The target is a cupin domain-containing protein from Actinomycetota: MGYDVVRNEDLSWEERPAHEGQAPRHTASVTDAAKMEESRARMWRYPPHVRGRRHLDPEQEEVFVPIQGTLTMLLGEPPERVDVEPGGVVVVHIGTPMQARNETDEEITFFAFGAPPRHGNAQFLEDVETL

The starting design is a 70-residue minibinder: SLYEEYKKMSKEQLKALLEEYSKSKDPDLAQGAKNALEAIAKGEPPKGDPLAMTPAAEQILTLYEVYKKQ

Structure prediction before any mutation:
């Protein structure tokens, strides 16, 4: 029994590389800040025109919630582009190829959540052209 | 750039570089390289954690991407 509240000022932001030639992304672990045990979560900031690695997860369902700016997701095989504004939610079911992107001229912020909290079993897929 | 440097190497040279990295004292580089070598051996995509991308992990995935294209 218990709870943790993670406020914006409680987040510890770190750089993470994007694809070669792109500006680095920034991320903050909600998992660590809230000592999550049954799931994991991060806040992300993507500079303009930055993309993450395309991947799928055979066990972890993932949820993406845009907080500021429009989050672009390339989903499925063949990949389909969806643009999701703040107020929307993307749920990526187990085994579905996915890639998060910022296709805008402004920084975007989104929350990423996954359960169960396992580590290291996602499969990295080949990048695809912008749709 | 690393991508351009890797493109100058043969498939065999890139695999040898992964084998060298798998013995690295940098644990992120070593683990990434081991995952990439396993992917090559099994004919499967390399495993990893997209929420925990380090510079070493990105370096290995760039190398693997070039390896597959050669």
């Amino acid at each position: 029994m218990g709870y943790d509240v993670v406020r914006n000022e409680d987040l510890s932001w770190e750089e993470r590389p994007a694809h070669e030639g792109q500006a680095p992304r920034h991320t903050a672990s909600v998992t660590d800040a809230a000592k999550m045990e049954e799931s994991r979560a991060r806040m992300w900031r993507y500079p303009p025109h930055v993309r993450g690695r395309r991947h799928l997860d055979p066990e972890q369902e993932e949820v993406f919630v845009p907080i500021q700016g429009t989050l672009t997701m390339l989903l499925g095989e063949p990949p389909e582009r969806v643009d999701v504004e703040p107020g929307g939610v993307v749920v990526v079911h187990i085994g579905t190829p996915m890639q998060a992107r910022n296709e805008t001229d402004e920084e975007i912020t989104f929350f990423a959540f996954g359960a169960p909290p396992r580590h290291g079993n996602a499969q990295f897929l080949e990048d695809v052209e912008t749709l | 750039s690393l991508y351009e440097e890797y493109k100058k190497m043969s498939k065999e040279q890139l695999k040898a570089l992964l084998e060298e990295y798998s013995k690295s004292k940098d644990p992120d580089l070593a683990q990434g390289a081991k995952n990439a070598l396993e992917a090559i051996a099994k004919g499967e995509p390399p495993k990893g954690d997209p929420l925990a991308m380090t510079p070493a992990a990105e370096q290995i995935l760039t190398l693997y991407e070039v390896y597959k294209k050669q």

The binder's first helix meets target E20. A binder loop, around positions 45 to 53, runs along target G120 to L125 and reaches R40 and R42, while the binder's fourth helix lies against target P17 and R53. All structures and effects described here are model predictions, untested by experiment.

## Variant 1: P55M

P55M, in the fourth helix, is predicted to improve binding and gives us a new working design. Proline touched only target P17; the longer methionine also lies against R16, plausibly burying more surface. Binder Y3 and K7 gain contacts along target A18 to E20.

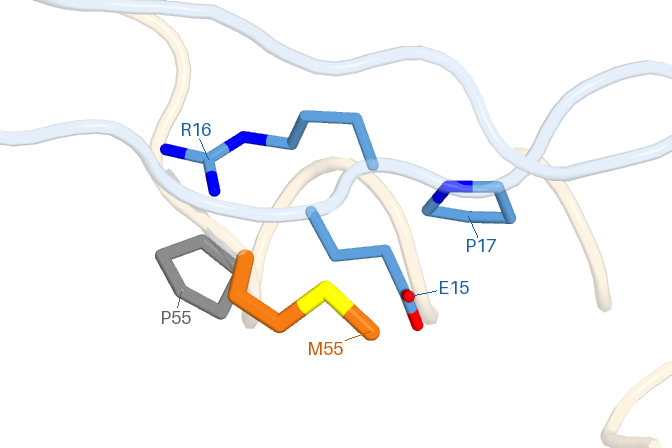
P55M beside target R16 and P17, with the old side chain gray, the new one orange and target residues blue. Dashes in these pictures mark polar contacts in a single prediction; the text goes by what most predictions agree on, which may be fewer bonds.

## Variant 2: E58M

With E58M, in the same helix, the modelled interaction gets much weaker. Glutamate formed salt bridges with target R25 and R53, which neutral methionine cannot do. Only the contact with target P17 survives, and the binder shifts.

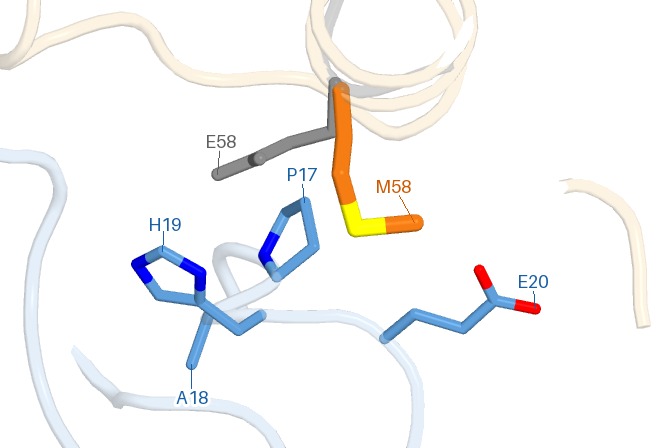
E58M near target P17 to E20, with the old binder overlaid on the new pose.

## Variant 3: P50D

The loop change P50D is predicted to impair binding. Aspartate gains a hydrogen bond to target H55 but loses proline's contact with A122 and sits near the like-charged target E62, possibly a poor trade here.

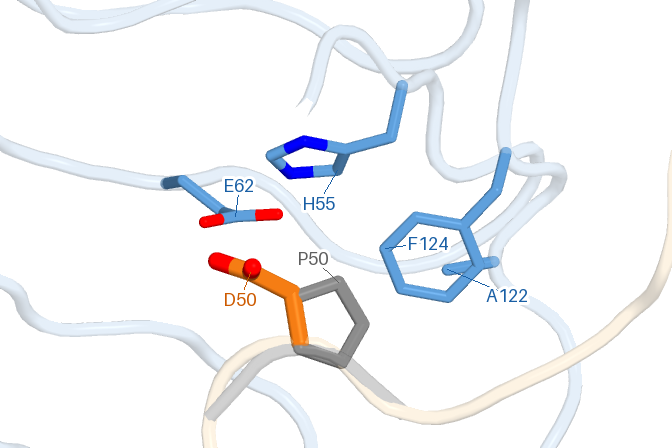
P50D among target H55, E62, A122 and F124.

## Variant 4: P46E, K47E, E65L

Combining P46E and K47E in the loop with E65L in the fourth helix is predicted to diminish binding sharply. No reliable complex emerges. Previously, P46 lay against target F124, K47 made little contact and E65 hydrogen-bonded to target H19. No single change can be blamed.

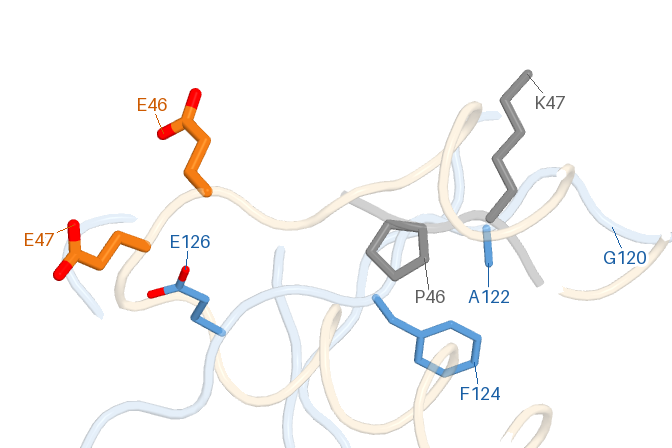
P46E and K47E placed on the earlier pose, near target A122, F124 and E126.

## Variant 5: L51M

L51M, in the loop, makes the modelled interaction weaker. Methionine still touches target R40, R42 and A112, but loses F113 and the backbone hydrogen bond to R42. Branched leucine may fit this pocket more snugly.

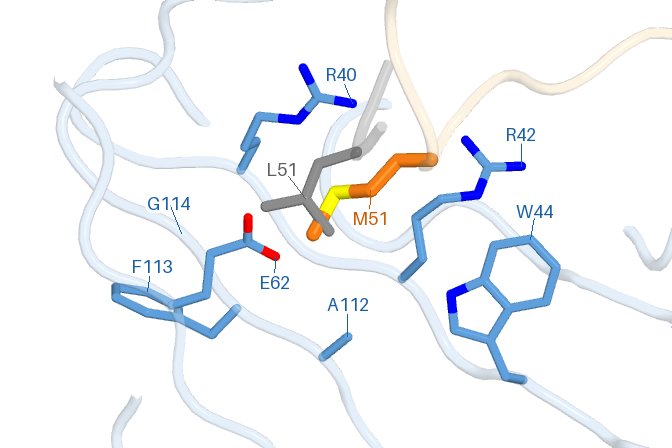
L51M among target R40, R42, A112 and F113.

## Variant 6: Y3F, E58D, E65D

Y3F in the first helix, with E58D and E65D in the fourth, is predicted to boost binding. All three enter the working design. D58 keeps the salt bridges to target R25 and R53 and adds R16, while D65 trades target H19 for a salt bridge with R53. F3 loses tyrosine's contacts with target A18 and H19. Shorter acids may suit these arginines, though no change is isolated.

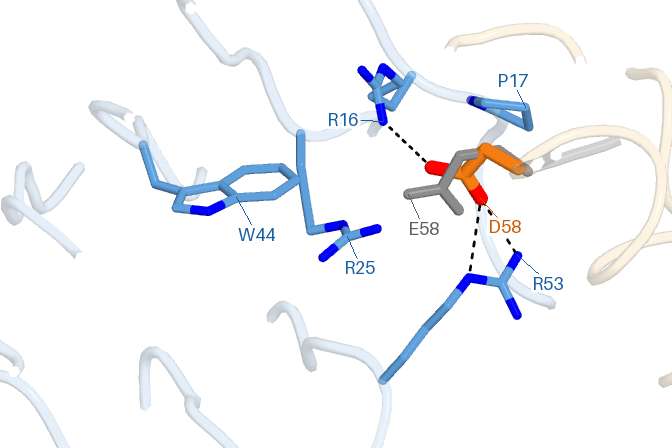
E58D beside target R16, R25 and R53.

## Variant 7: F3R, K69R

Placing arginines in the first and fourth helices, F3R and K69R, is predicted to impair binding severely. R3 gains a salt bridge with target E20, but binder positions 7 and 69 both lose theirs, and the pose moves. One new charge pair apparently cannot offset the disruption.

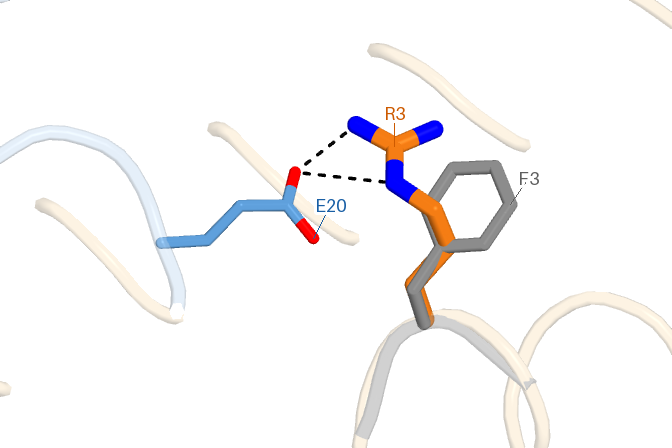
F3R beside target E20, with the old binder overlaid on the new pose.

## Variant 8: P45Q, D49E

The modelled interaction gets weaker with the loop changes P45Q and D49E. Q45 adds hydrogen bonds to target Q123 and E126, and E49 adds them to the backbone of target H119 and G120. Binder M55 loses target P17, but the contacts offer no clear explanation.

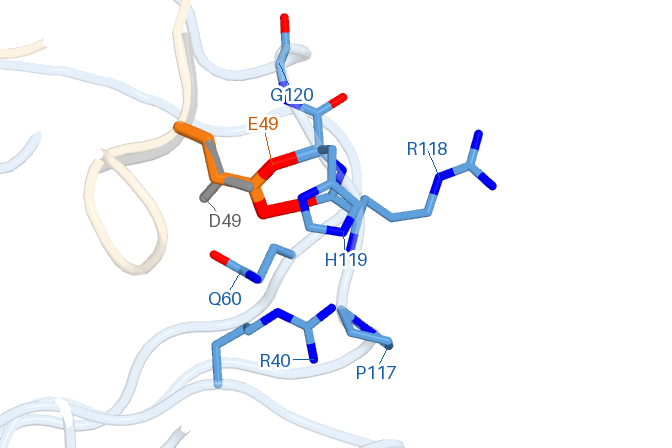
D49E near target H119 and G120.

## Variant 9: K7L, K47I, D49R

K7L in the first helix, plus K47I and D49R in the loop, is predicted to diminish binding greatly. The binder finds no dependable placement. Leucine cannot reproduce K7's salt bridge with target E20, and D49R reverses a charge beside target H119; either could contribute.

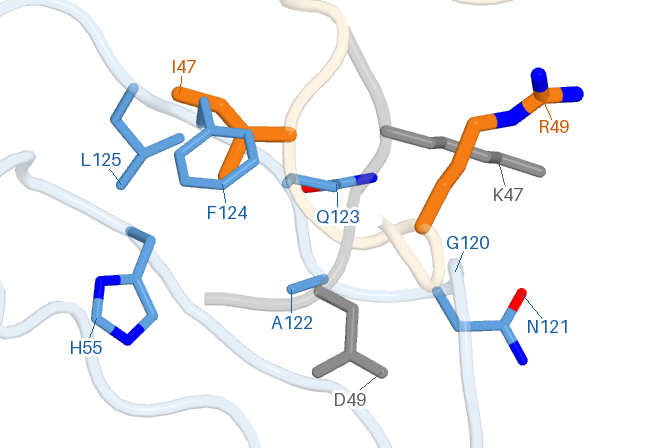
D49R and K47I placed on the earlier pose, along target G120 to L125.

## Variant 10: L51I, D58K

Under L51I in the loop and D58K in the fourth helix, the modelled interaction gets far weaker. Isoleucine loses target A112 and F113. Lysine pairs with target E20 and gives up all of aspartate's arginine partners, as expected for a positive charge facing a positive patch.

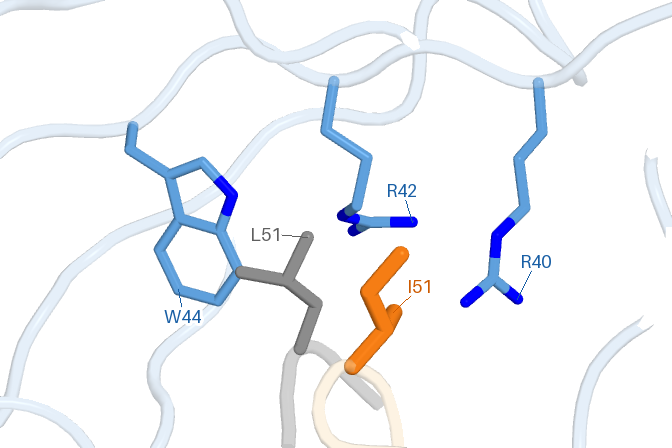
L51I near target R40, R42 and W44, with the old binder overlaid on the new pose.

## Variant 11: K47S, L51A, L61K

K47S and L51A in the loop, with L61K in the fourth helix, are predicted to impair binding heavily. No credible bound structure results. Alanine would probably underfill leucine's pocket, while lysine would put a positive charge where L61 rested on target R53 and F124.

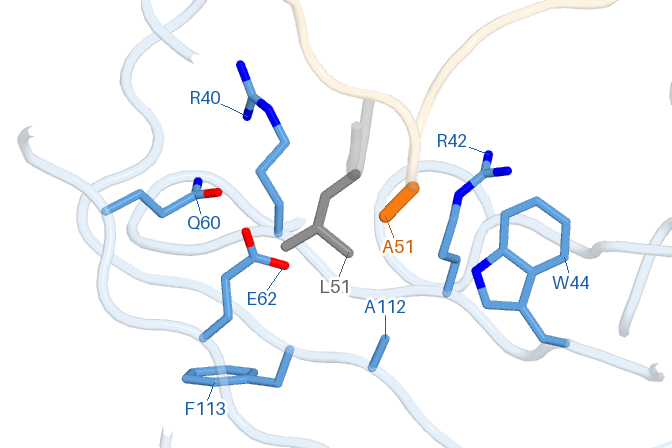
L51A placed on the earlier pose, among target R40, R42, A112 and F113.

## Variant 12: F3Y, P50D

Together, F3Y in the first helix and P50D in the loop are predicted to improve binding, and both join the working design. Y3 regains target H19. D50 hydrogen-bonds to target H55 and touches E62 despite their shared charge.

This sequence differs from variant 3 only by E58D and E65D, so the value of D50 may depend on its background. Its share of this gain cannot be separated from that of Y3.

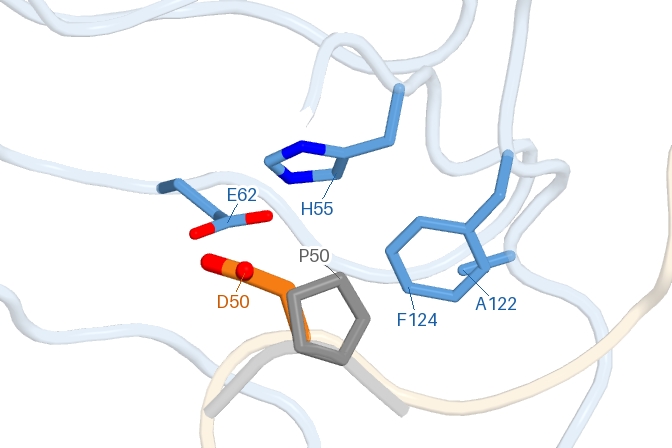
P50D beside target H55 and E62.

## Variant 13: P46F, G48Y, D50P

The loop changes P46F, G48Y and D50P make the modelled interaction much weaker. F46 keeps its hold on target F124, but Y48 loses a backbone hydrogen bond to target N121, and P50 loses the hydrogen bond to target H55. Glycine's flexibility may help this loop follow the target backbone.

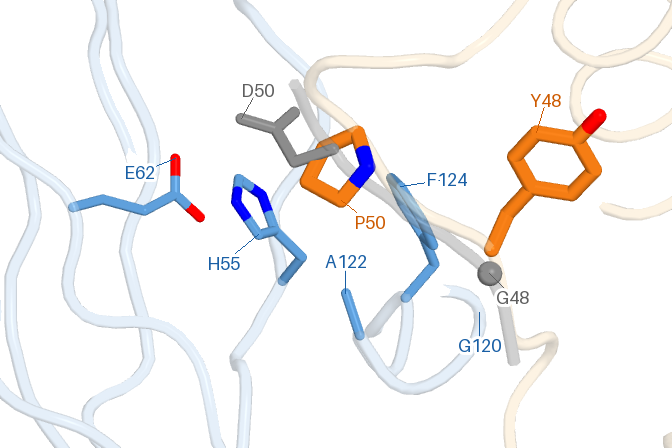
D50P and G48Y near target H55, E62, G120 and A122.

## Variant 14: Y3N, L61F

Pairing Y3N in the first helix with L61F in the fourth is predicted to diminish binding substantially. The complex cannot be modelled with confidence. Asparagine lacks the ring that covered target H19 and E20, and phenylalanine might crowd target R53 and F124.

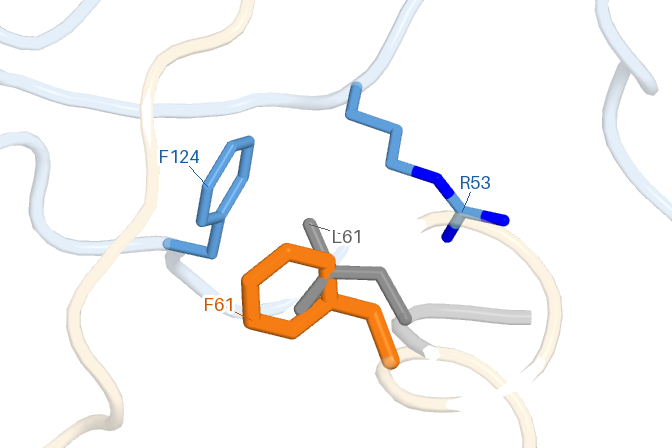
L61F beside target R53 and F124.

## Variant 15: L51Q

On its own, the loop change L51Q is predicted to impair binding markedly. Glutamine hydrogen-bonds to target R40 and touches W44, but loses leucine's contacts with target E62 and A112 to G114. A polar amide seems a poor substitute for close nonpolar packing.

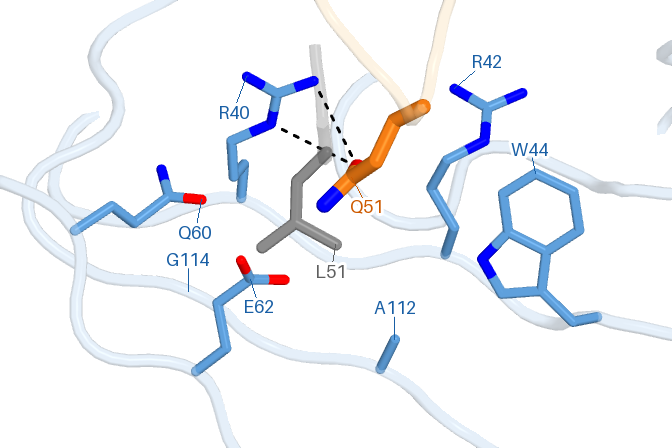
L51Q among target R40, R42, W44 and A112.

## Variant 16: L51N, D58L, K69S

With L51N in the loop and D58L and K69S in the fourth helix, the modelled interaction gets far weaker. No trustworthy pose remains. The changes make the pocket residue polar and remove two charges: D58's, which faced the target arginines, and K69's, which paired with target E20 and E129.

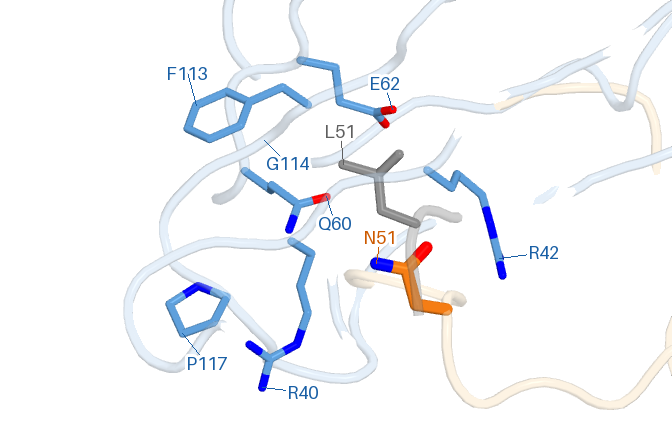
L51N placed on the earlier pose, near target R40, R42 and F113.

## What the target wants

The best design overall is variant 12, carrying P50D, P55M, E58D and E65D: SLYEEYKKMSKEQLKALLEEYSKSKDPDLAQGAKNALEAIAKGEPPKGDDLAMTMAADQILTLYDVYKKQ

It is predicted to bind much more strongly than the starting design, with a confidently modelled interface.

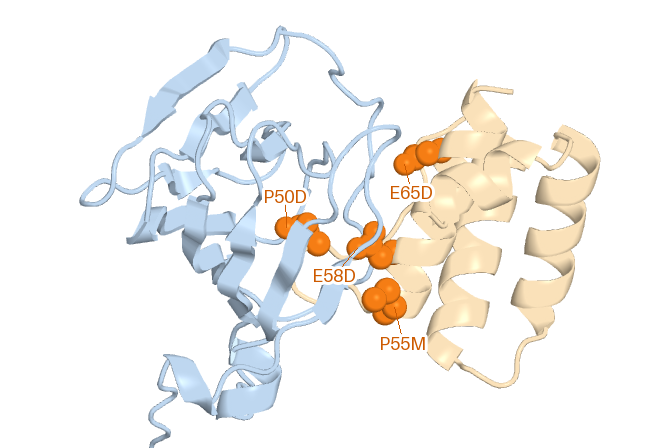
The final complex, with the target pale blue, the binder pale orange and side chains differing from the start as orange spheres.

The predictions favor leucine at binder position 51, in the pocket lined by target R40, R42 and A112 to G114, and an acid at 58, facing target R16, R25 and R53. Methionine at 55 covers target R16 and P17.

With less direct evidence, they favor aspartate at 65 and leucine at 61 beside target R53, an aromatic ring at 3, and lysines at 7 and 69 around target E20. Binder P46 and G48 pair with the target backbone between N121 and F124 and seem best retained. Aspartate at 50 is favored only alongside Y3, D58 and D65.

The predictions argue against polar or reshaped side chains at 51, neutral or positive ones at 58, and counting on extra hydrogen bonds to make up for lost packing.